The target is cysteine synthase from Bacillales, or possibly one domain of it: MLSKWLTSLEENGVKVETVIEKTELVEGDILNGSVYVTSLTEDEEDKIDYISLLVLCEELDGEFSIIGKHSFQLVGGIRSKDGEIIPFEIIPDERWVCGKDEQLIFQTTVVFLDGVEIEEKGVITYSAME

The starting binder is an antibody Fv: VH: EVQLVQSGAEVKKPGASVKVSCKASGYTFTGYYMHWVRQAPGQGLEWIGGIDPKFGYTVYRRKFQGRVTMTADTSTSTVYMELSSLRSEDTAVYYCAREYGQSALDVWGQGTLVTVSS VL: DVQVTQSPSSLSASVGDRVTITCRSSQSGGKGIKNDYDSWYLHKPGKAPQLLIYETSNRASGVPDRFSGSGSGTDFTLTISSLQPEDFATYYCMQDILGVKTFGQGTKVEIK

The predicted pose of the binder on its target:
Amino acid sequence: MLSKWLTSLEENGVKVETVIEKTELVEGDILNGSVYVTSLTEDEEDKIDYISLLVLCEELDGEFSIIGKHSFQLVGGIRSKDGEIIPFEIIPDERWVCGKDEQLIFQTTVVFLDGVEIEEKGVITYSAME
Amino acid sequence: EVQLVQSGAEVKKPGASVKVSCKASGYTFTGYYMHWVRQAPGQGLEWIGGIDPKFGYTVYRRKFQGRVTMTADTSTSTVYMELSSLRSEDTAVYYCAREYGQSALDVWGQGTLVTVSS
Amino acid sequence: DVQVTQSPSSLSASVGDRVTITCRSSQSGGKGIKNDYDSWYLHKPGKAPQLLIYETSNRASGVPDRFSGSGSGTDFTLTISSLQPEDFATYYCMQDILGVKTFGQGTKVEIK
């Protein structure tokens, strides 16, 4: 399966990239991916408090509804010169079929120890098999 | 029936560690985050952290980071919380609770009293 | 850090009274996010906490219809329309922001 880059964030000398196996899902699929965390500086001190992965439904008014949420912390911070790789699986349910004119969004949010929060969104699709 | 059954009460001295277990039954263990919440005497509820039992990823409240470790054993459907470097203020009832939906804690264990005394 | 403040800290009421408890978070669930992360719990000494309300306004299974929740953004309310003898307890709200959970300090509801 070809992986696709979905989101890429840079802040406080850290790059966080989310890659998922495929962005076009059907009922029965699992959303598989990995988060890549790389230090862009020689300073290896931990700056990230935690990372949150959200699945959102973008509604017609431009507001979002959370339909999936997974949060985690890096144990030991960024210790490798090649960065850290965090695999994830998210199991879709019936809420992933948004309204007909609504869009399904994957969001990576990084919360830093200094209180800074950054986020980036990517579009995904999920089709019921009816 | 969904149930969470915790290990029994513990008495510890300051500086020791405690490991509390929470055995789940009646649902797909790896499909739900598990959380730990405590209540010290005369205090409110305090969230400690949570674990994704499928991948073992954790989020801890900052004040506990460095002292708490949560683990999951999928073969026994059991989550563990270990708290190290115990202090008298860690005396509390410790609950495990299952996350429902995206935020709420719908099923709770019976609680485990941990007493830290000199 | 997210702060969650409940009001009042305690109250005295009689059976049949309408009780209202409010919960205010220092932070909302995220920019442009409209669904609520507020939940409410009942806690009696010697018992595990019990979920009453999830996602702001949905009653948990088996919870009587005298309990209702409402609110949005940073401000949330639990209402007990007609207090019953079994409702004397401590009530907690909880906010979940990006997977990090914060309880309010609690509201003790006592019999008058």

Binder residues carry the prefix H: for the heavy chain or L: for the light, and target residues have no prefix. Numbering runs sequentially along each chain. Every structure and every effect on binding described here is computed rather than measured.

The site lies mostly on β-strands, centred on the target's stretch from F64 to Q73. CDR-L1 meets F64 and I66, CDR-H3 lies along I67 to K69, and CDR-L3 reaches K69, S71 and a patch formed by Y50, S52 and L54. CDR-H2 covers S71 to Q73 and I86 to E89. Each candidate is compared with the parent sequence, meaning the best design so far.

Can you tell what H:V59P does to affinity for the target? It lowers the predicted affinity sharply. In CDR-H2, H:V59 rests against S71, F72 and Q73, while its neighbours H:T58 and H:Y60 hydrogen-bond to Q73 through their backbones. With proline, no reliable bound structure emerges, so there are no new contacts to inspect. Proline restricts the backbone and lacks an amide hydrogen, and it plausibly distorts a segment that must lie along the target's strand. Valine stays.

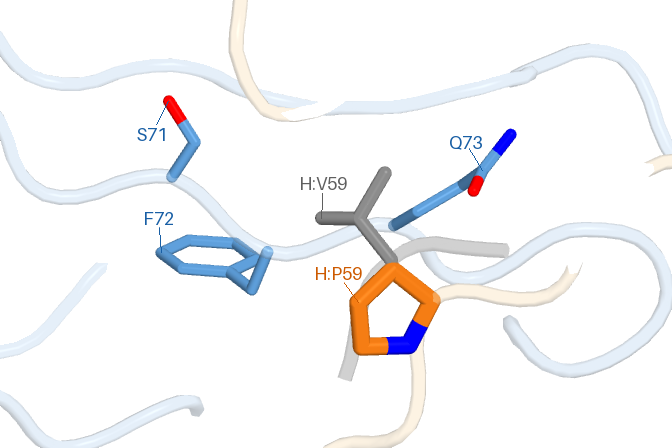
H:V59P is shown beside target S71, F72 and Q73, with the old side chain gray, the new one orange and the target's residues blue. The close-ups each come from a single predicted structure, whose polar contacts are dashed; only those that persist from model to model count as bonds in the text.

What happens to binding when the binder carries H:T58Y? It is predicted to stay about level. This CDR-H2 residue makes a backbone-to-backbone hydrogen bond with Q73, whichever of the two side chains it bears. Tyrosine adds packing against Q73 and V75, but H:Y57 loses its packing against P87. The gain and loss may cancel, or the backbone bond may be what matters here. The parent sequence keeps threonine.

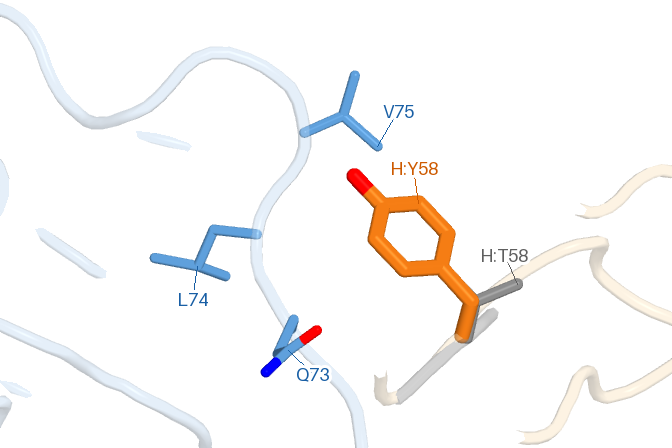
H:T58Y is shown with target Q73, L74 and V75.

Could L:Y37L cost the binder some of its grip? No, the modelled grip tightens. The CDR-L1 tyrosine touches only I66, whereas leucine lies against both I66 and K69. Salt bridges also appear elsewhere, from H:E99 to K69 and from H:R62 to D49. Lysine has a hydrocarbon stem beneath its charged tip, so a likely reading is that leucine cushions the stem while leaving the tip free to pair with H:E99. The substitution enters the parent sequence.

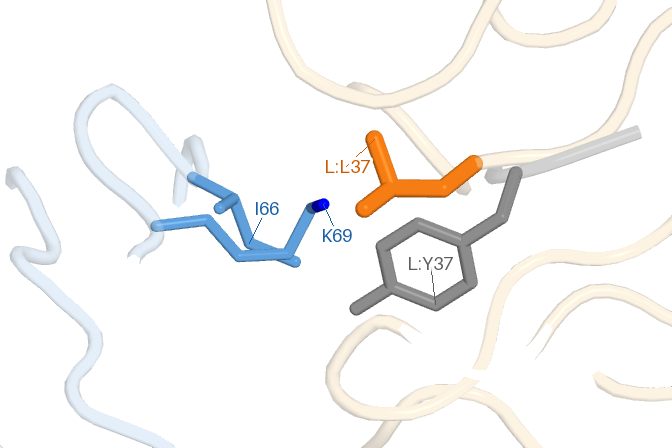
L:Y37L is shown with target I66 and K69.

Should L:D96E go into the affinity-maturation round? No, it is predicted to undermine binding. L:D96 in CDR-L3 forms a salt bridge with K69, and glutamate keeps the bridge while adding packing against the lysine. L:I33 gains contact with L56, and the backbone of L:L98 bonds to Y50. However, H:Y33 leaves H70, and H:Q102 loses both its contact with G68 and its side-chain bond to the K69 backbone. The extra methylene may disturb the heavy-chain residues gathered nearby, so even a substitution that preserves charge can carry a cost. Aspartate stays.

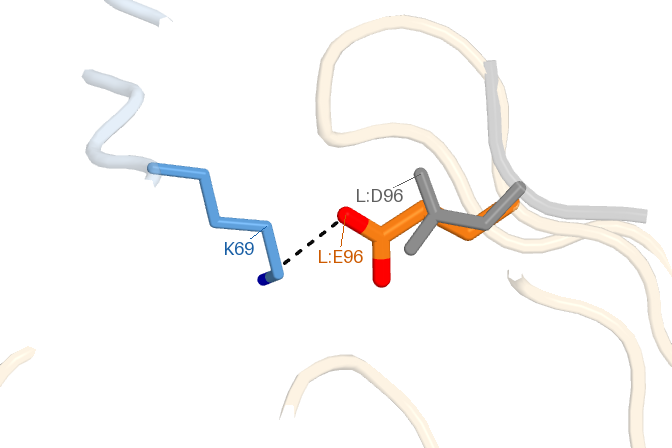
L:D96E is shown with target K69.

What does L:L37D do to affinity for the target? It lowers the computed affinity. Aspartate trades leucine's packing on I66 and K69 for a salt bridge with K69, and the bridge from H:E99 disappears. H:Q102 gains a bond to the I66 backbone but loses its contact with G68 and its own backbone bond to K69. The new acid seems to displace an existing partner of the lysine while giving up nonpolar contact. Leucine is retained.

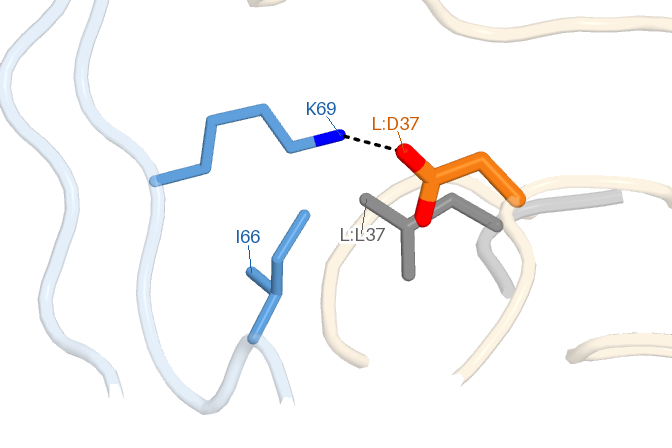
L:L37D is shown with target I66 and K69.

How does binding change when the binder carries L:D96L? It is expected to deteriorate severely. Leucine is close to aspartate in size and branching but cannot form the salt bridge with K69. The complex can no longer be modelled with confidence, which leaves the cause uncertain. Leucine may fit poorly among the charged groups here, but this candidate cannot separate that effect from the loss of the bridge. The parent sequence is unchanged.

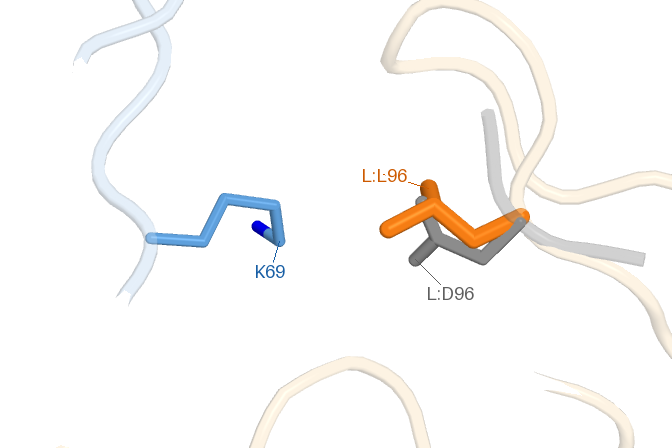
L:D96L is shown with target K69.

Could L:L37A weaken the binder's hold on the target? Yes, the predicted hold loosens. Leucine reaches I66 and K69, while alanine makes no lasting contact. The bridge from H:E99 to K69 goes too, and nearby L:N35 loses its packing on S65 and its bond to the I66 backbone. Taken with tyrosine and aspartate, this suggests that the position suits a medium-sized nonpolar side chain, which also steadies the contacts around it. Leucine stays.

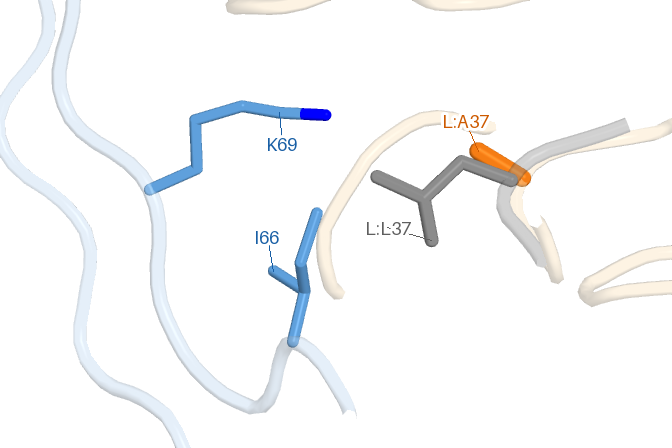
L:L37A is shown with target I66 and K69.

Does H:Q102G belong in the affinity-maturation round? No, it weakens the modelled binding. This CDR-H3 glutamine lies along I66, I67, G68 and K69, and its side chain hydrogen-bonds to the backbone of I67 and K69. Glycine keeps only the bond from its own backbone to K69, and H:Q65 also loses a bond to Q73. Removing the side chain probably leaves this stretch uncovered and the loop more flexible. The substitution is set aside.

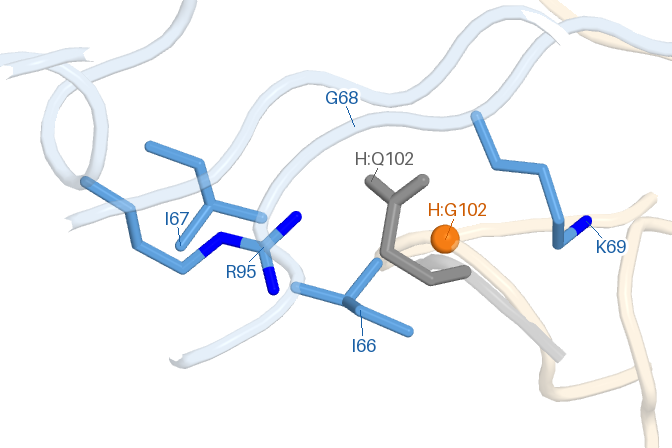
H:Q102G is shown with target I66, I67, G68, K69 and R95.

Can you tell what H:Q102L does to affinity? It raises the predicted affinity. Leucine gives up glutamine's side-chain hydrogen bonds and its packing on K69, but it still covers I66, I67 and G68, keeps the backbone bond to K69 and newly reaches R95. Elsewhere, H:Y33 loses contact with H70. Glycine and leucine both lack the amide yet fare oppositely, so nonpolar coverage appears to count for more than those bonds, which may do little beyond replacing bonds to water. H:Q102L is carried forward.

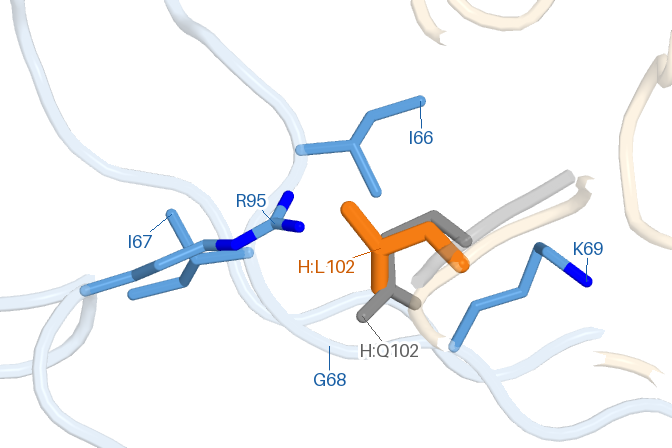
H:Q102L is shown with target I66, I67, G68, K69 and R95.

What happens to binding with H:Y57Q in place? It is predicted to improve. The CDR-H2 tyrosine sits against F72, I86 and P87 and hydrogen-bonds to the P87 backbone. Glutamine preserves all of this except the packing on P87, and adds a hydrogen bond to H70. H:Y33 returns to H70, although L:L37 slips off I66. The flexible amide seems well suited to linking polar partners while its stem still covers the nonpolar patch. This candidate becomes the parent sequence.

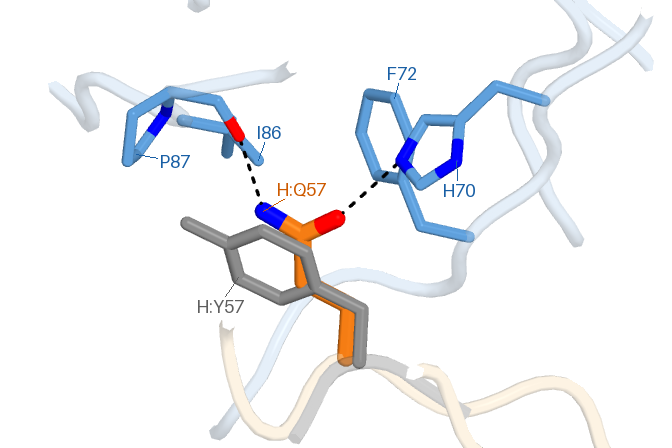
H:Y57Q is shown with target H70, F72, I86 and P87.

Could H:Y33D cost the binder some of its grip? No, the computed grip stays much as before. In the parent sequence, this CDR-H1 tyrosine leans on H70 and hydrogen-bonds to both H70 and the K69 backbone. Aspartate makes no persistent contact, and nothing is gained elsewhere, so the contacts do not explain why the loss is tolerated. With no advantage to the change, tyrosine stays.

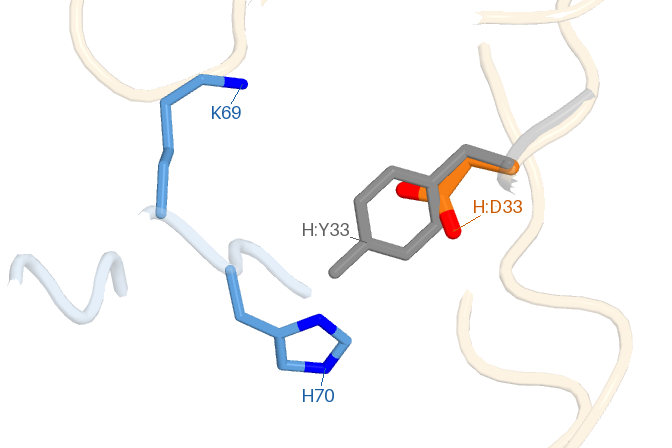
H:Y33D is shown with target K69 and H70.

Should H:F55V go into the affinity-maturation round? It is optional, since predicted binding is about the same. The CDR-H2 phenylalanine covers P87, F88 and E89, and the shorter valine does not consistently reach the target. This patch may be peripheral enough that covering it contributes little. The parent sequence keeps phenylalanine.

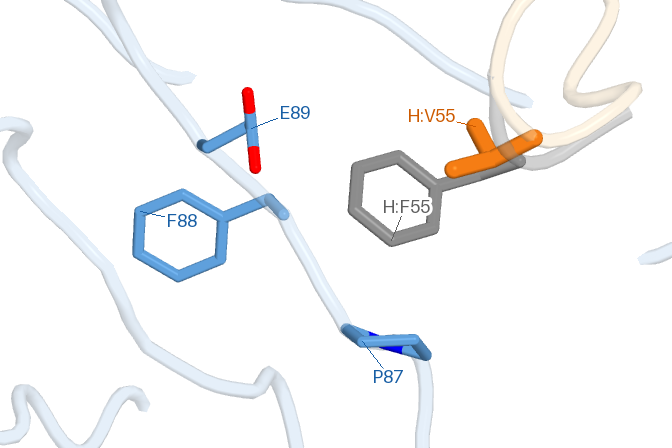
H:F55V is shown with target P87, F88 and E89.

What does L:D96P do to affinity for the target? It leaves the predicted affinity roughly unchanged. Proline has no stable target contact, and K69 loses its salt bridges to both this position and H:E99. H:Y33 also loses its bond to the K69 backbone and L:N35 its packing on S65, while H:V59 gains contact with Y50 and L:L37 regains I66.

The bridge is thus apparently dispensable in this parent sequence. Proline may suit the CDR-L3 loop better than glutamate or leucine, or the new packing may compensate. Those other substitutions lack H:Q102L+H:Y57Q in their background, however, so the comparison is imperfect. Aspartate is retained.

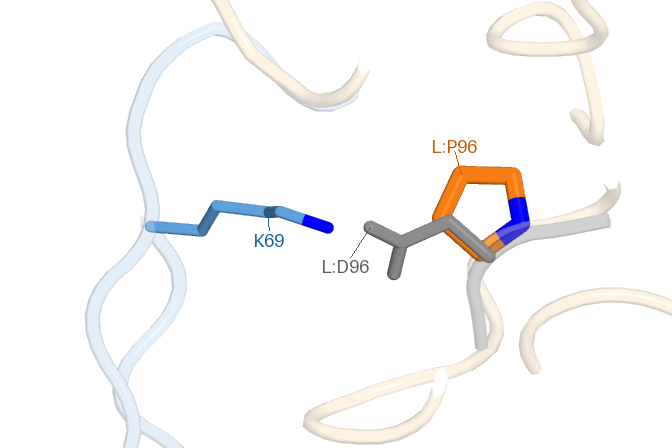
L:D96P is shown with target K69.

What happens to binding when the binder carries L:I33M? It is expected to stay level. Isoleucine in CDR-L1 touches L56 and I66, and methionine keeps both while extending to F64. Either seems adequate for this nonpolar patch, and the cost of ordering a more flexible side chain may offset the added contact. Isoleucine stays.

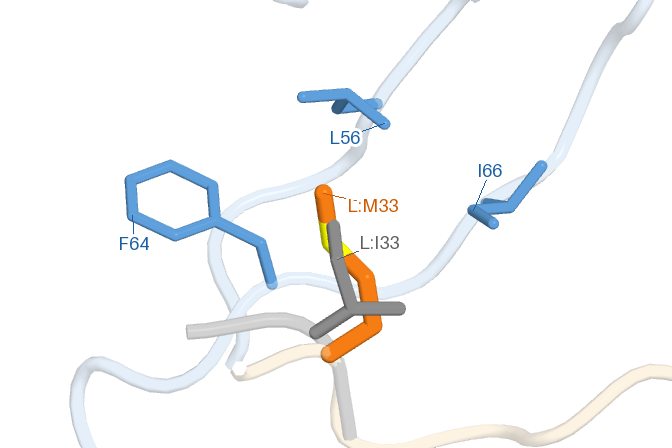
L:I33M is shown with target L56, F64 and I66.

Could L:N35M loosen the binder's hold? No, the modelled hold is about the same. The CDR-L1 asparagine rests on S65 and I66 and bonds to the I66 backbone, whereas methionine finds no regular partner on the target. L:L37 regains its contact with I66, which may make up for the loss. The parent sequence keeps asparagine.

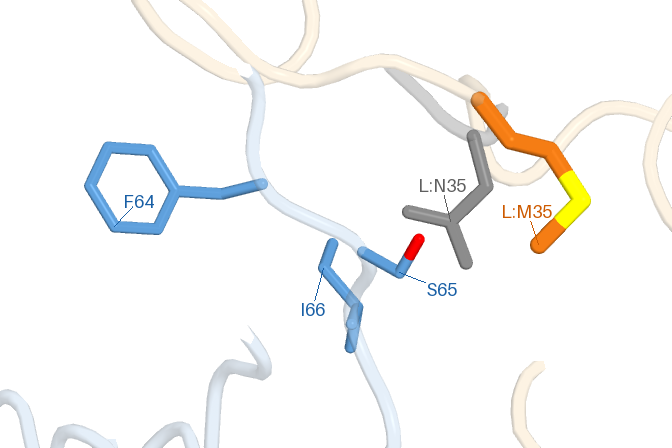
L:N35M is shown with target F64, S65 and I66.

Does L:G32N belong in the affinity-maturation round? It is optional, as computed binding seems unaffected. Glycine and asparagine at this CDR-L1 position make the same backbone-to-backbone hydrogen bond with F64. The new side chain adds no contact, and H:L102 loses touch with R95 at no evident cost. As at H:58, the main chain appears to do the work. Glycine stays.

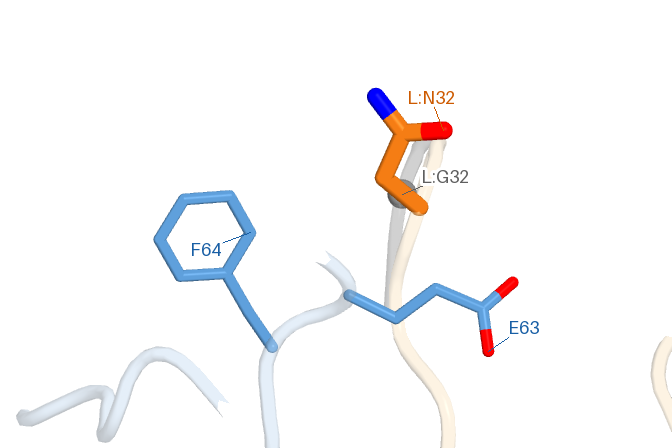
L:G32N is shown with target E63 and F64.

The best design of the series carries L:Y37L+H:Q102L+H:Y57Q. Its interface is modelled with confidence, and it is predicted to bind far better than the starting binder: VH: EVQLVQSGAEVKKPGASVKVSCKASGYTFTGYYMHWVRQAPGQGLEWIGGIDPKFGQTVYRRKFQGRVTMTADTSTSTVYMELSSLRSEDTAVYYCAREYGLSALDVWGQGTLVTVSS VL: DVQVTQSPSSLSASVGDRVTITCRSSQSGGKGIKNDLDSWYLHKPGKAPQLLIYETSNRASGVPDRFSGSGSGTDFTLTISSLQPEDFATYYCMQDILGVKTFGQGTKVEIK

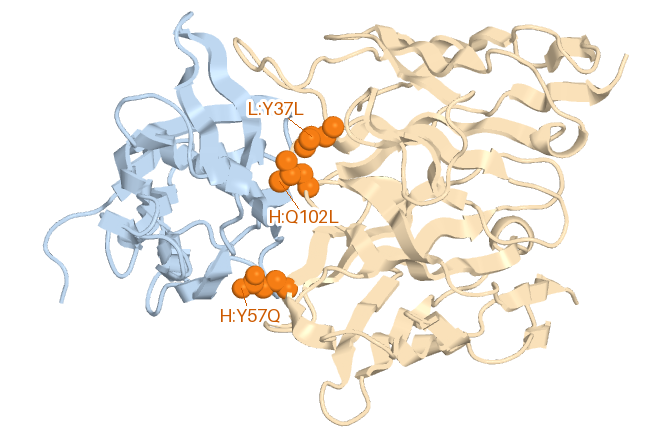
The whole final complex is shown with the target pale blue, the binder pale orange and the side chains that differ from the start as orange spheres.

For this target, the predictions favor a binder that follows the F64 to Q73 stretch with backbone hydrogen bonds: L:32 and L:34 to F64, H:102 to K69, L:98 to S71, and H:58 and H:60 to Q73. On that base they favor leucine at L:37 and H:102, covering I66 to K69, and glutamine at H:57, linking H70 to the P87 backbone while lying against F72 and I86. Valine suits H:59. The acids L:D96 and H:E99 pair with K69 in the best design, although the tolerance of proline at L:96 suggests that these bridges are not essential. The single substitutions tried at H:33, H:55, H:58, L:32, L:33 and L:35 make little predicted difference, so those positions appear to allow some freedom.

The predictions argue most strongly against proline at H:59 and leucine at L:96. They also disfavor lengthening the acid at L:96, placing a competing acid at L:37, and shrinking L:37 or H:102 until the side chain no longer reaches the target.